A glutamate on a β-strand is the most distinctive residue of this site on a CUB domain of human cubilin, where it lies near exposed isoleucines and a glutamine. The binder was a 119-residue nanobody. All structures and binding effects described here were computed, and none was measured.

Target sequence: CGGTFYMAEGIFNSPGYPDIYPPNVECVWNIVSSPGNRLQLSFISFQLEDSQDCSRDFVEIREGNATGHLVGRYCGNSFPLNYSSIVGHTLWVRFISDGSGSGTGFQATFMKI

Starting nanobody: QVQLAETGGGLVQPGGARTLSCAASESIYKFPVMGWYRQAPGKPRELVAEILRRGATNYGDSLKGRFTISRDNAANTVNLQMNNLAPEDTALYYCNAKIISGGRPSEYWGQGTQVTVSS

Structure prediction before any mutation:
């Protein structure tokens, strides 16, 4: 799971989608466009095990890389809102599952804007 | 209401090929994502293939190389070419179309078409 995308549009999903996602995984997706381009990230499906402060299973979205500006951290059944990058041309997405709990995961699409 | 109609299912011999077609009641370019899922008896539904409006494709983890998704603009269909079919490919195949919007994602499903691979 995970990888780096350079294309103008794409789609990615949690492992096992649309079936339940496996425990104890970490997936990282890097979405990279050219300088001067902006990216939009949209979720089609989102169902993760809920937890306090999304401390167990979650999706984390940042601009740039793992230390970049935090866009948000999401779990449960609440869809992340569509996000258009403000200043960057790279989005970093991480999915984490712990040893317990599960859900059907997520599916997301991206495109240059 | 969007309607999706699958055709092309049926009985096929191992090693054979088959093309499934999904016709939509509206232009297929209205949907950011269209694709195919399948479900075999007693198994969870799995992703087979998807195609995005601009032509990018996504395939299920175990299905790359044998299956190809495409659009046919003249027929207004999304097609799945399946080659080298094996008994494990026996399933009900569903067309799916997705509308991606802010807080309101929606999907449409066809009724499914059965593909049976028998020895």
């Amino acid at each position: 799971c995970g990888g780096t995308f350079y294309m103008a549009e794409g789609i990615f999903n949690s492992p096992g989608y649309p079936d339940i996602y496996p425990p104890n995984v970490e997936c990282v997706w890097n979405i990279v466009s050219s300088p001067g381009n902006r990216l939009q990230l949209s979720f089609i499906s989102f169902q993760l095990e809920d937890s306090q402060d999304c401390s167990r299973d979650f999706v984390e979205i940042r601009e740039g890389n793992a230390t970049g500006h935090l866009v948000g951290r999401y779990c449960g059944n609440s869809f992340p809102l569509n996000y258009s990058s403000i200043v960057g041309h790279t989005l970093w997405v991480r999915f984490i599952s712990d040893g317990s709990g599960s859900g059907t995961g997520f599916q997301a699409t991206f495109m240059k804007i | 209401q969007v309607q999706l109609a699958e055709t092309g299912g049926g009985l096929v011999q191992p090693g054979g090929a088959r093309t499934l077609s999904c016709a939509a009641s509206e232009s297929i370019y209205k949907f950011p994502v269209m694709g195919w899922y399948r479900q075999a008896p007693g198994k969870p539904r799995e992703l087979v293939a998807e195609i995005l409006r601009r032509g990018a494709t996504n395939y299920g983890d175990s299905l790359k190389g044998r299956f190809t998704i495409s659009r046919d603009n003249a027929a207004n269909t999304v097609n799945l070419q399946m080659n080298n079919l094996a008994p494990e490919d026996t399933a009900l195949y569903y067309c799916n179309a997705k509308i991606i919007s802010g807080g309101r994602p929606s999907e449409y499903w066809g009724q499914g078409t059965q593909v049976t691979v028998s020895s």

Residues are numbered sequentially along each chain, not by an antibody scheme. In the starting model, the nanobody's CDR2 backbone hydrogen-bonded to that glutamate, target E9. Binder V33, L52 and N58 gathered around target I11, CDR3 lay against target I44, and binder E50 and K98 hydrogen-bonded to target Q107. Each mutant was made from the running best, initially the starting nanobody, and compared with it.

## Mutant 1: A56→Y/P105→I

A56 in CDR2 lay against target E9 and hydrogen-bonded to it through the backbone, while P105 in CDR3 rested on target I44 and F79. In this binder, A56→Y/P105→I was predicted to reduce binding sharply. The mutant could not be placed reliably on the target. Tyrosine may have crowded E9, or losing proline may have loosened CDR3.

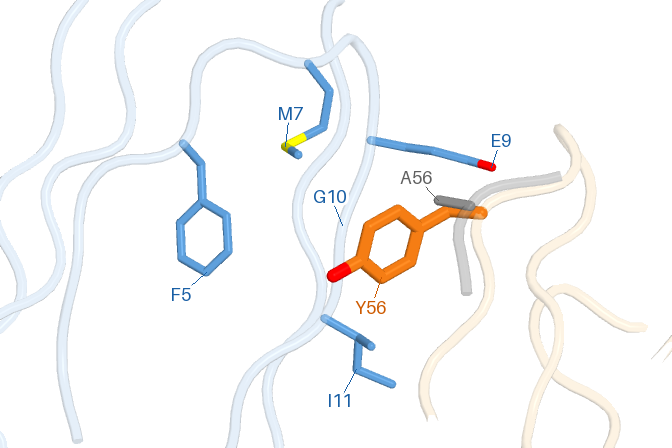
A56→Y near target E9, G10 and I11, with the old side chain in gray, the new one in orange and target residues in blue. Throughout, dashed lines are the polar contacts of just the one model drawn; the text follows the consensus of the predictions, so the two can differ.

## Mutant 2: R53→I/R54→G

Both arginines sat in CDR2, where R53 grazed target E9 and R54 lay against it and made a backbone hydrogen bond. Per the model, R53→I/R54→G probably impaired recognition of the target. No dependable binding geometry emerged. Glycine removes side-chain contact and adds flexibility, which may have unsettled the loop around E9, though R53→I could also have contributed.

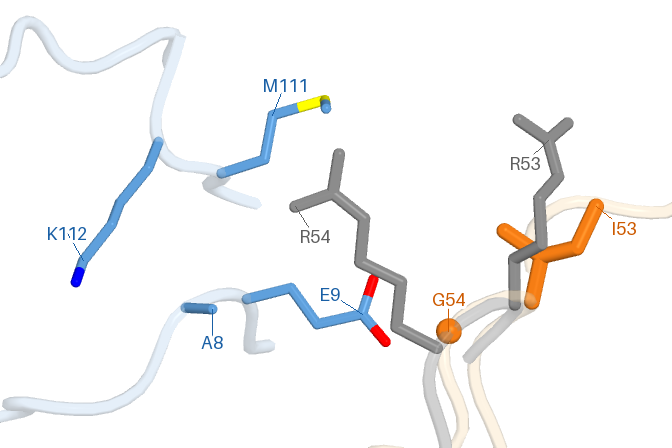
R53→I/R54→G with target A8, E9, M111 and K112.

## Mutant 3: L52→H/P105→Y

L52 in CDR2 covered target E9, G10 and I11, and P105 in CDR3 touched target I44 and F79. L52→H/P105→Y was expected to weaken binding greatly, and the model left its position uncertain. Both mutations put aromatic rings in place of aliphatic contacts, so either could have spoiled a close fit.

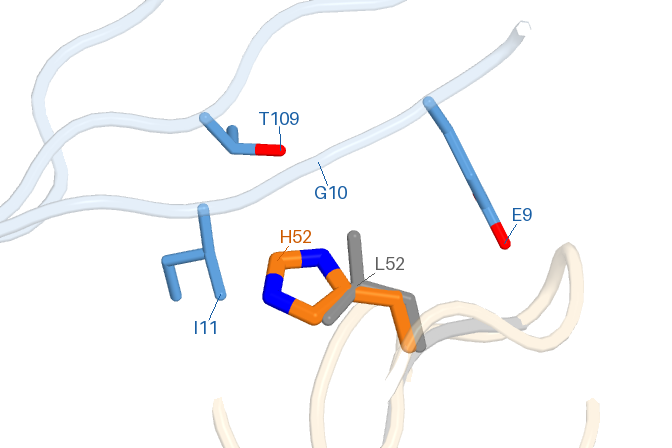
L52→H laid onto the earlier design's pose, beside target E9, G10, I11 and T109.

## Mutant 4: L52→Y

Here the only change was to L52, the leucine lying across target E9, G10 and I11. The L52→Y variant was predicted to bind far less avidly than the running best. It found no convincing pose. Since G10 has no side chain, the leucine probably sat close to the target's backbone, with little room for a long, rigid ring.

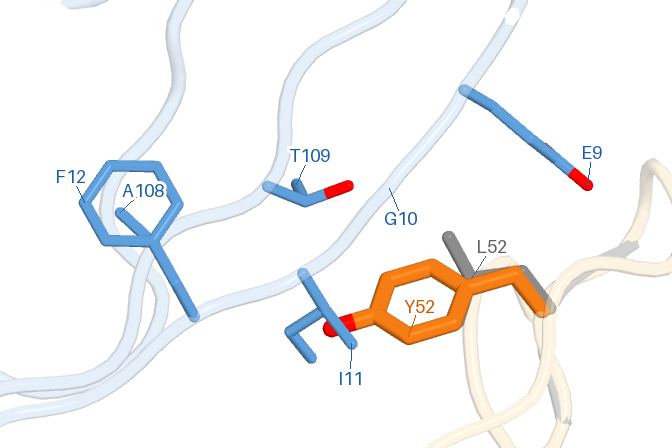
L52→Y laid onto the earlier design's pose, near target E9, G10, I11 and F12.

## Mutant 5: A56→V/K98→P

A56 contacted target E9, while K98 in CDR3 lay along target I44 and hydrogen-bonded to target Q107. In this binder, A56→V/K98→P caused a large drop in predicted binding. The complex could not be modelled with confidence. Proline cannot supply lysine's hydrogen bond and may have distorted the base of CDR3, while branched valine may have fitted poorly beside E9.

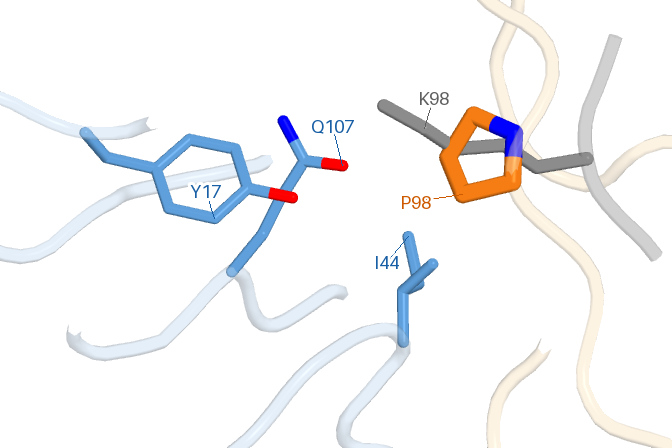
K98→P with target Y17, I44 and Q107.

## Mutant 6: G102→A

G102 in CDR3 had no lasting contact with the target. Per the model, G102→A probably left recognition intact. The new methyl group reached target N82, but a small contact with a polar loop residue apparently added little, and the mutation was not kept.

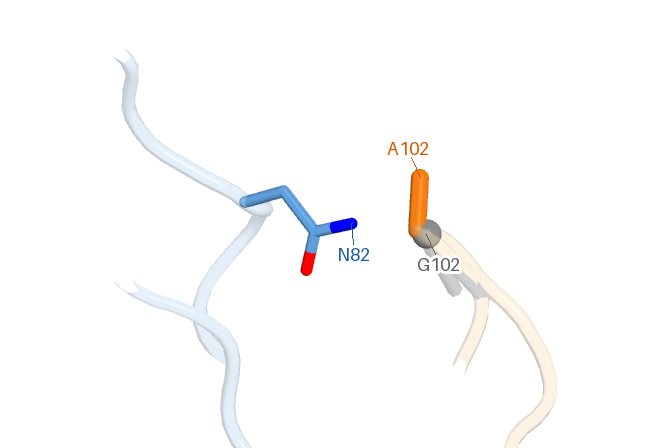
G102→A beside target N82.

## Mutant 7: R54→S/S101→A

R54 met target E9 with both packing and a backbone hydrogen bond, whereas S101 in CDR3 made no steady contact. R54→S/S101→A was expected to weaken binding. S54 hydrogen-bonded to E9 and A101 stayed clear of the target, but binder G55 and A56 lost their backbone bonds to E9, and A56 no longer packed against it. The serine's bond seemed a poor exchange for the loop's original grip.

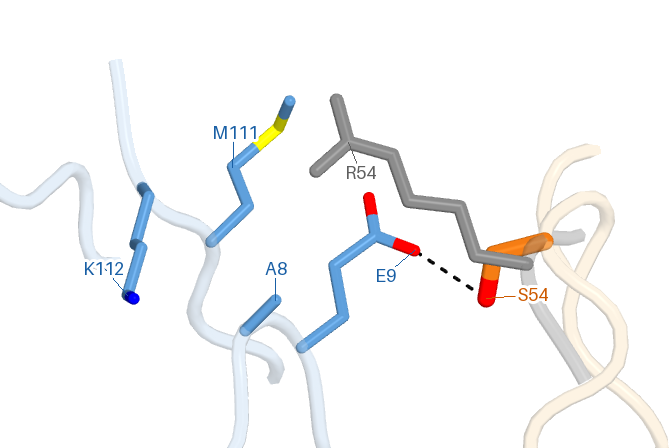
R54→S with target A8, E9, M111 and K112.

## Mutant 8: K98→R/G102→S

K98 bridged target I44 and Q107, and G102 had no regular partner. The K98→R/G102→S variant was predicted to bind much less avidly than the running best, and no reliable pose was found. Arginine keeps the charge, but its broad, flat tip may not have fitted where lysine did. Because position 102 had tolerated alanine, K98→R was the likelier cause, although it was not tested alone.

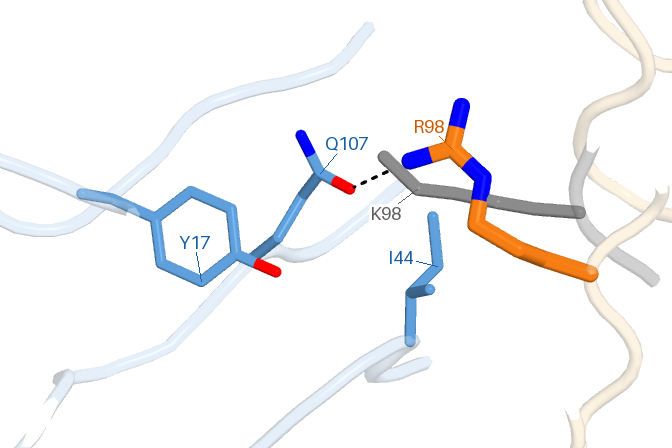
K98→R with target Y17, I44 and Q107.

## Mutant 9: I100→L

I100 in CDR3 rested against target I44. In this binder, I100→L did not appreciably alter predicted binding. Leucine maintained that contact, although binder K98 lost its hydrogen bond to target Q107. Either aliphatic shape seemed able to cover I44, and the running best kept its isoleucine.

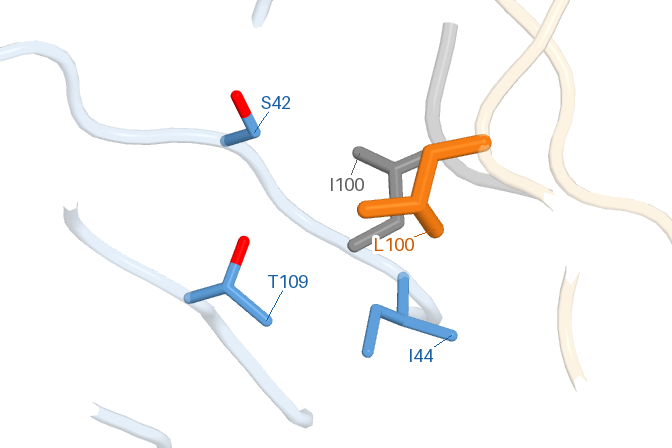
I100→L near target S42, I44 and T109.

## Mutant 10: R53→E/S101→T

R53 only brushed target E9, and S101 had no consistent contact. Per the model, R53→E/S101→T probably left recognition unchanged. E53 still brushed E9, T101 remained free, and binder R54 gained a hydrogen bond to the backbone of target K112. Tolerance of a charge reversal suggested that position 53 formed no important ion pair with E9. Neither mutation was carried forward.

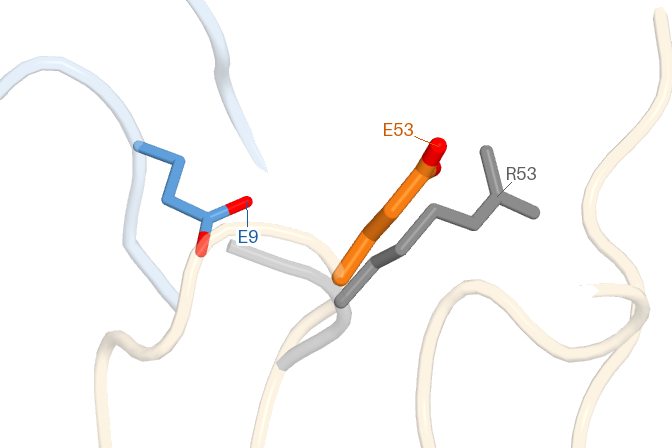
R53→E beside target E9.

## Mutant 11: L52→H/S101→R

L52 spanned target E9, G10 and I11, while S101 lay outside the steady interface. L52→H/S101→R was expected to weaken binding. The mutant's placement was unresolved, as with the earlier rings at position 52. Polar histidine was probably a poor substitute for leucine over I11, though an effect of S101→R could not be excluded.

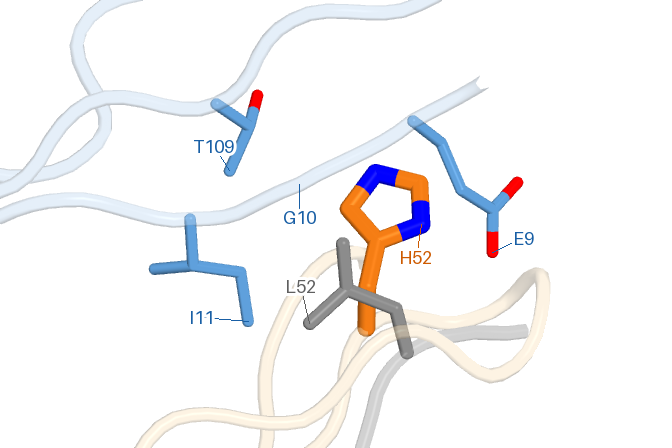
L52→H with target E9, G10, I11 and T109.

## Mutant 12: E50→I/R54→V

E50 in CDR2 hydrogen-bonded to target Q107, and R54 helped hold target E9. The E50→I/R54→V variant was predicted to bind far less avidly than the running best. It yielded no trustworthy complex. Isoleucine may have left Q107 short of a polar partner, and valine, which branches next to the backbone, may have strained the CDR2 turn.

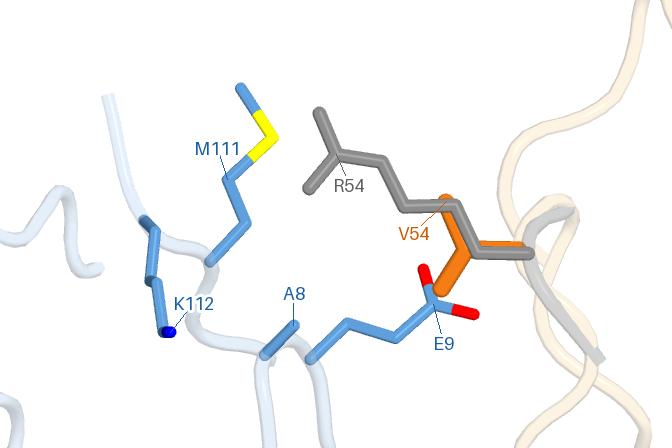
R54→V laid onto the earlier design's pose, near target A8, E9, M111 and K112.

## Mutant 13: R53→N/R54→F

R53 skimmed target E9, while R54 leaned on it and bonded to it through the backbone. In this binder, R53→N/R54→F markedly reduced predicted binding, and the model settled on no clear pose. Position 53 had accepted glutamate, so the bulky ring at 54 was the more plausible cause, but the mutations were not separated.

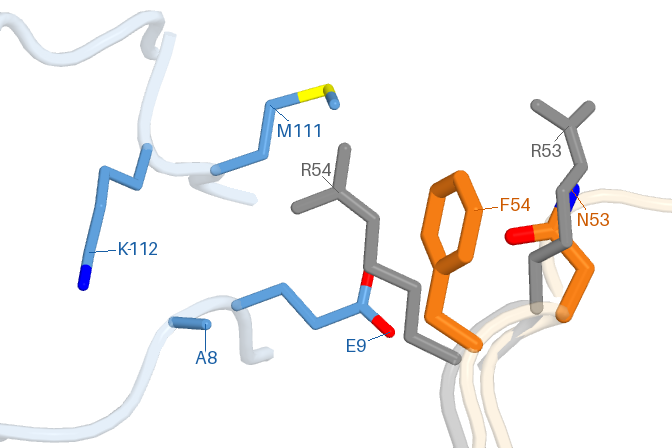
R53→N/R54→F with target A8, E9, M111 and K112.

## Mutant 14: N58→L

N58 in CDR2 touched target I11 and hydrogen-bonded to target N13. Per the model, N58→L probably enhanced recognition of the target. Leucine kept the I11 contact and gave up the hydrogen bond. A nonpolar neighbor for I11 was apparently worth more than a polar bond that water could replace. This mutant became the running best.

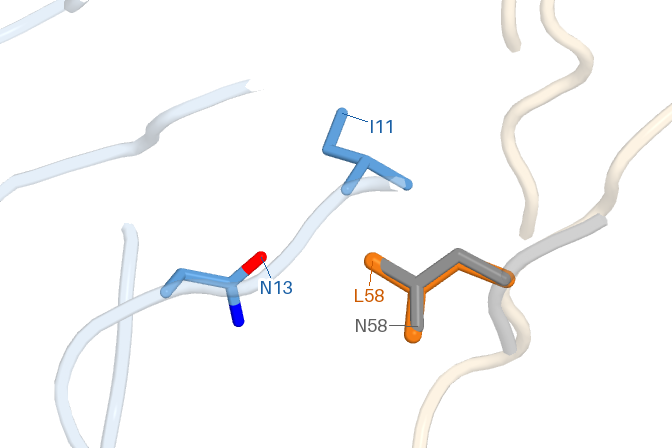
N58→L beside target I11 and N13.

## Mutant 15: V33→Y

In the running best, V33 in CDR1 contacted both target I11 and I44. V33→Y was expected to weaken binding severely. The mutant could not be positioned with any certainty. The space between the isoleucines was probably too confined for tyrosine.

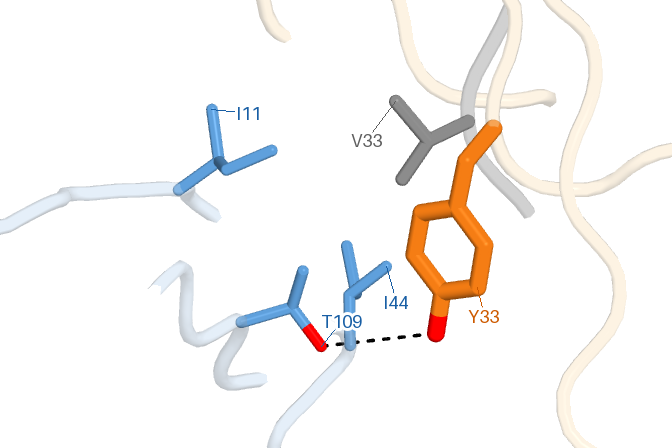
V33→Y with target I11, I44 and T109.

## Mutant 16: V33→I/R54→L

V33 sat against target I11 and I44, and R54 against target E9, to which its backbone was bonded. The V33→I/R54→L variant was predicted to bind more avidly than the running best, and replaced it. I33 kept valine's contacts and also reached target T109, so its extra carbon may have filled a gap. L54 preserved the packing and backbone bond at E9, suggesting that arginine's charge was dispensable. Neither mutation could be credited alone.

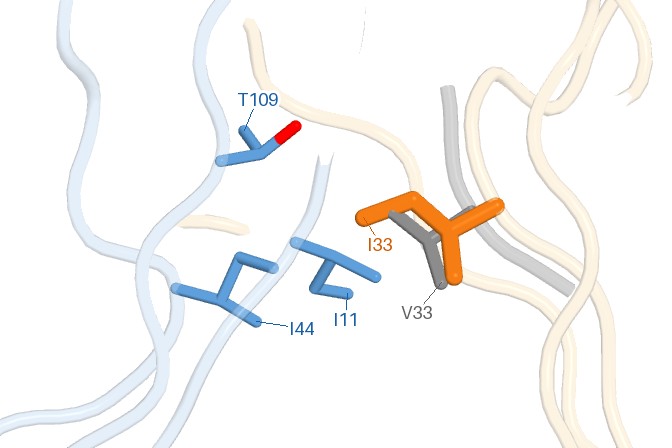
V33→I with target I11, I44 and T109.

## Mutant 17: R53→K/E107→Q

R53 had only glancing contact with target E9, and the binder's E107 in CDR3 had no stable partner. In this binder, R53→K/E107→Q boosted predicted binding, and both mutations were kept. K53 still grazed E9, while the binder's new Q107 lightly touched target Y17 and I44. A neutral amide may suit that surface better than a carboxylate, but such faint contacts did not clearly explain the gain.

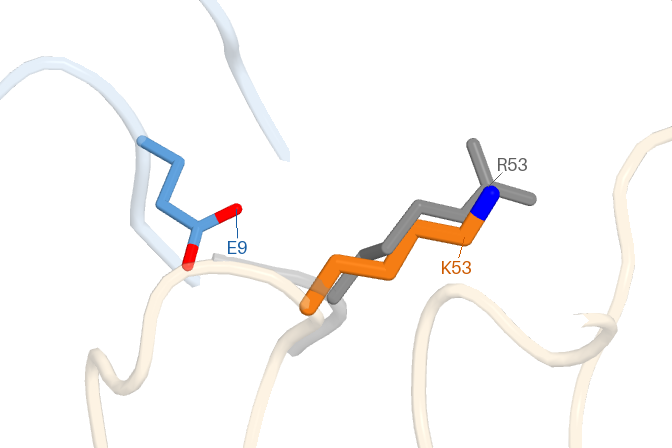
R53→K beside target E9.

## The best design

The best design overall was mutant 17, carrying V33→I/R53→K/R54→L/N58→L/E107→Q. It was predicted to bind far better than the starting nanobody, though confidence in its modelled interface was only moderate.

Final nanobody: QVQLAETGGGLVQPGGARTLSCAASESIYKFPIMGWYRQAPGKPRELVAEILKLGATLYGDSLKGRFTISRDNAANTVNLQMNNLAPEDTALYYCNAKIISGGRPSQYWGQGTQVTVSS

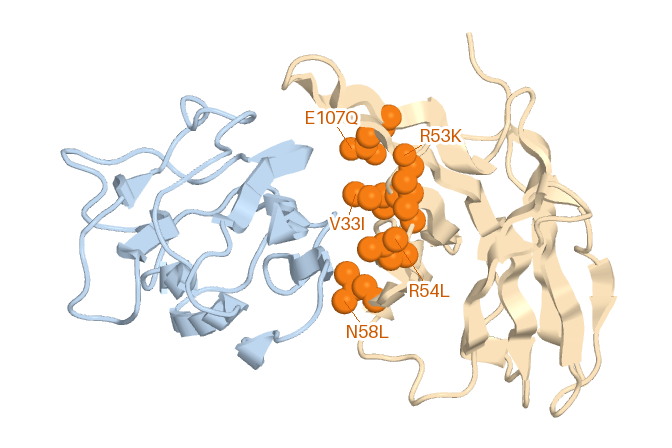
The final complex, with the target in pale blue, the binder in pale orange and side chains that differ from the start as orange spheres.

## What the target wants

The predictions favored closely fitted aliphatic side chains around target I11 and I44: isoleucine at binder position 33, leucine at 52 and 58, and isoleucine or leucine at 100. Binder P105 also covered I44, and framework Y37 and P44 rested on target P18 and D19, though the framework contacts were never varied.

At target E9, they favored an intact CDR2 turn with backbone hydrogen bonds from positions 54 to 56. Leucine or arginine served at 54, and alanine at 56. At target Q107, they favored keeping binder E50 and K98 as polar partners, although the replacements at 50, 56, 98 and 105 all came paired with other mutations. Binder positions 53, 101 and 102 were peripheral and accepted some substitutions, and the best design had neutral glutamine at binder position 107.

The clearest thing to avoid was aromatic bulk at close contacts. Tyrosine alone at 33 or 52 was strongly disfavored, and every paired mutant with a new aromatic ring also lost predicted binding. Mutants with glycine, serine or valine at 54 were disfavored too. The predicted gains came from modest changes that preserved the hold on E9 and the packing against I11 and I44.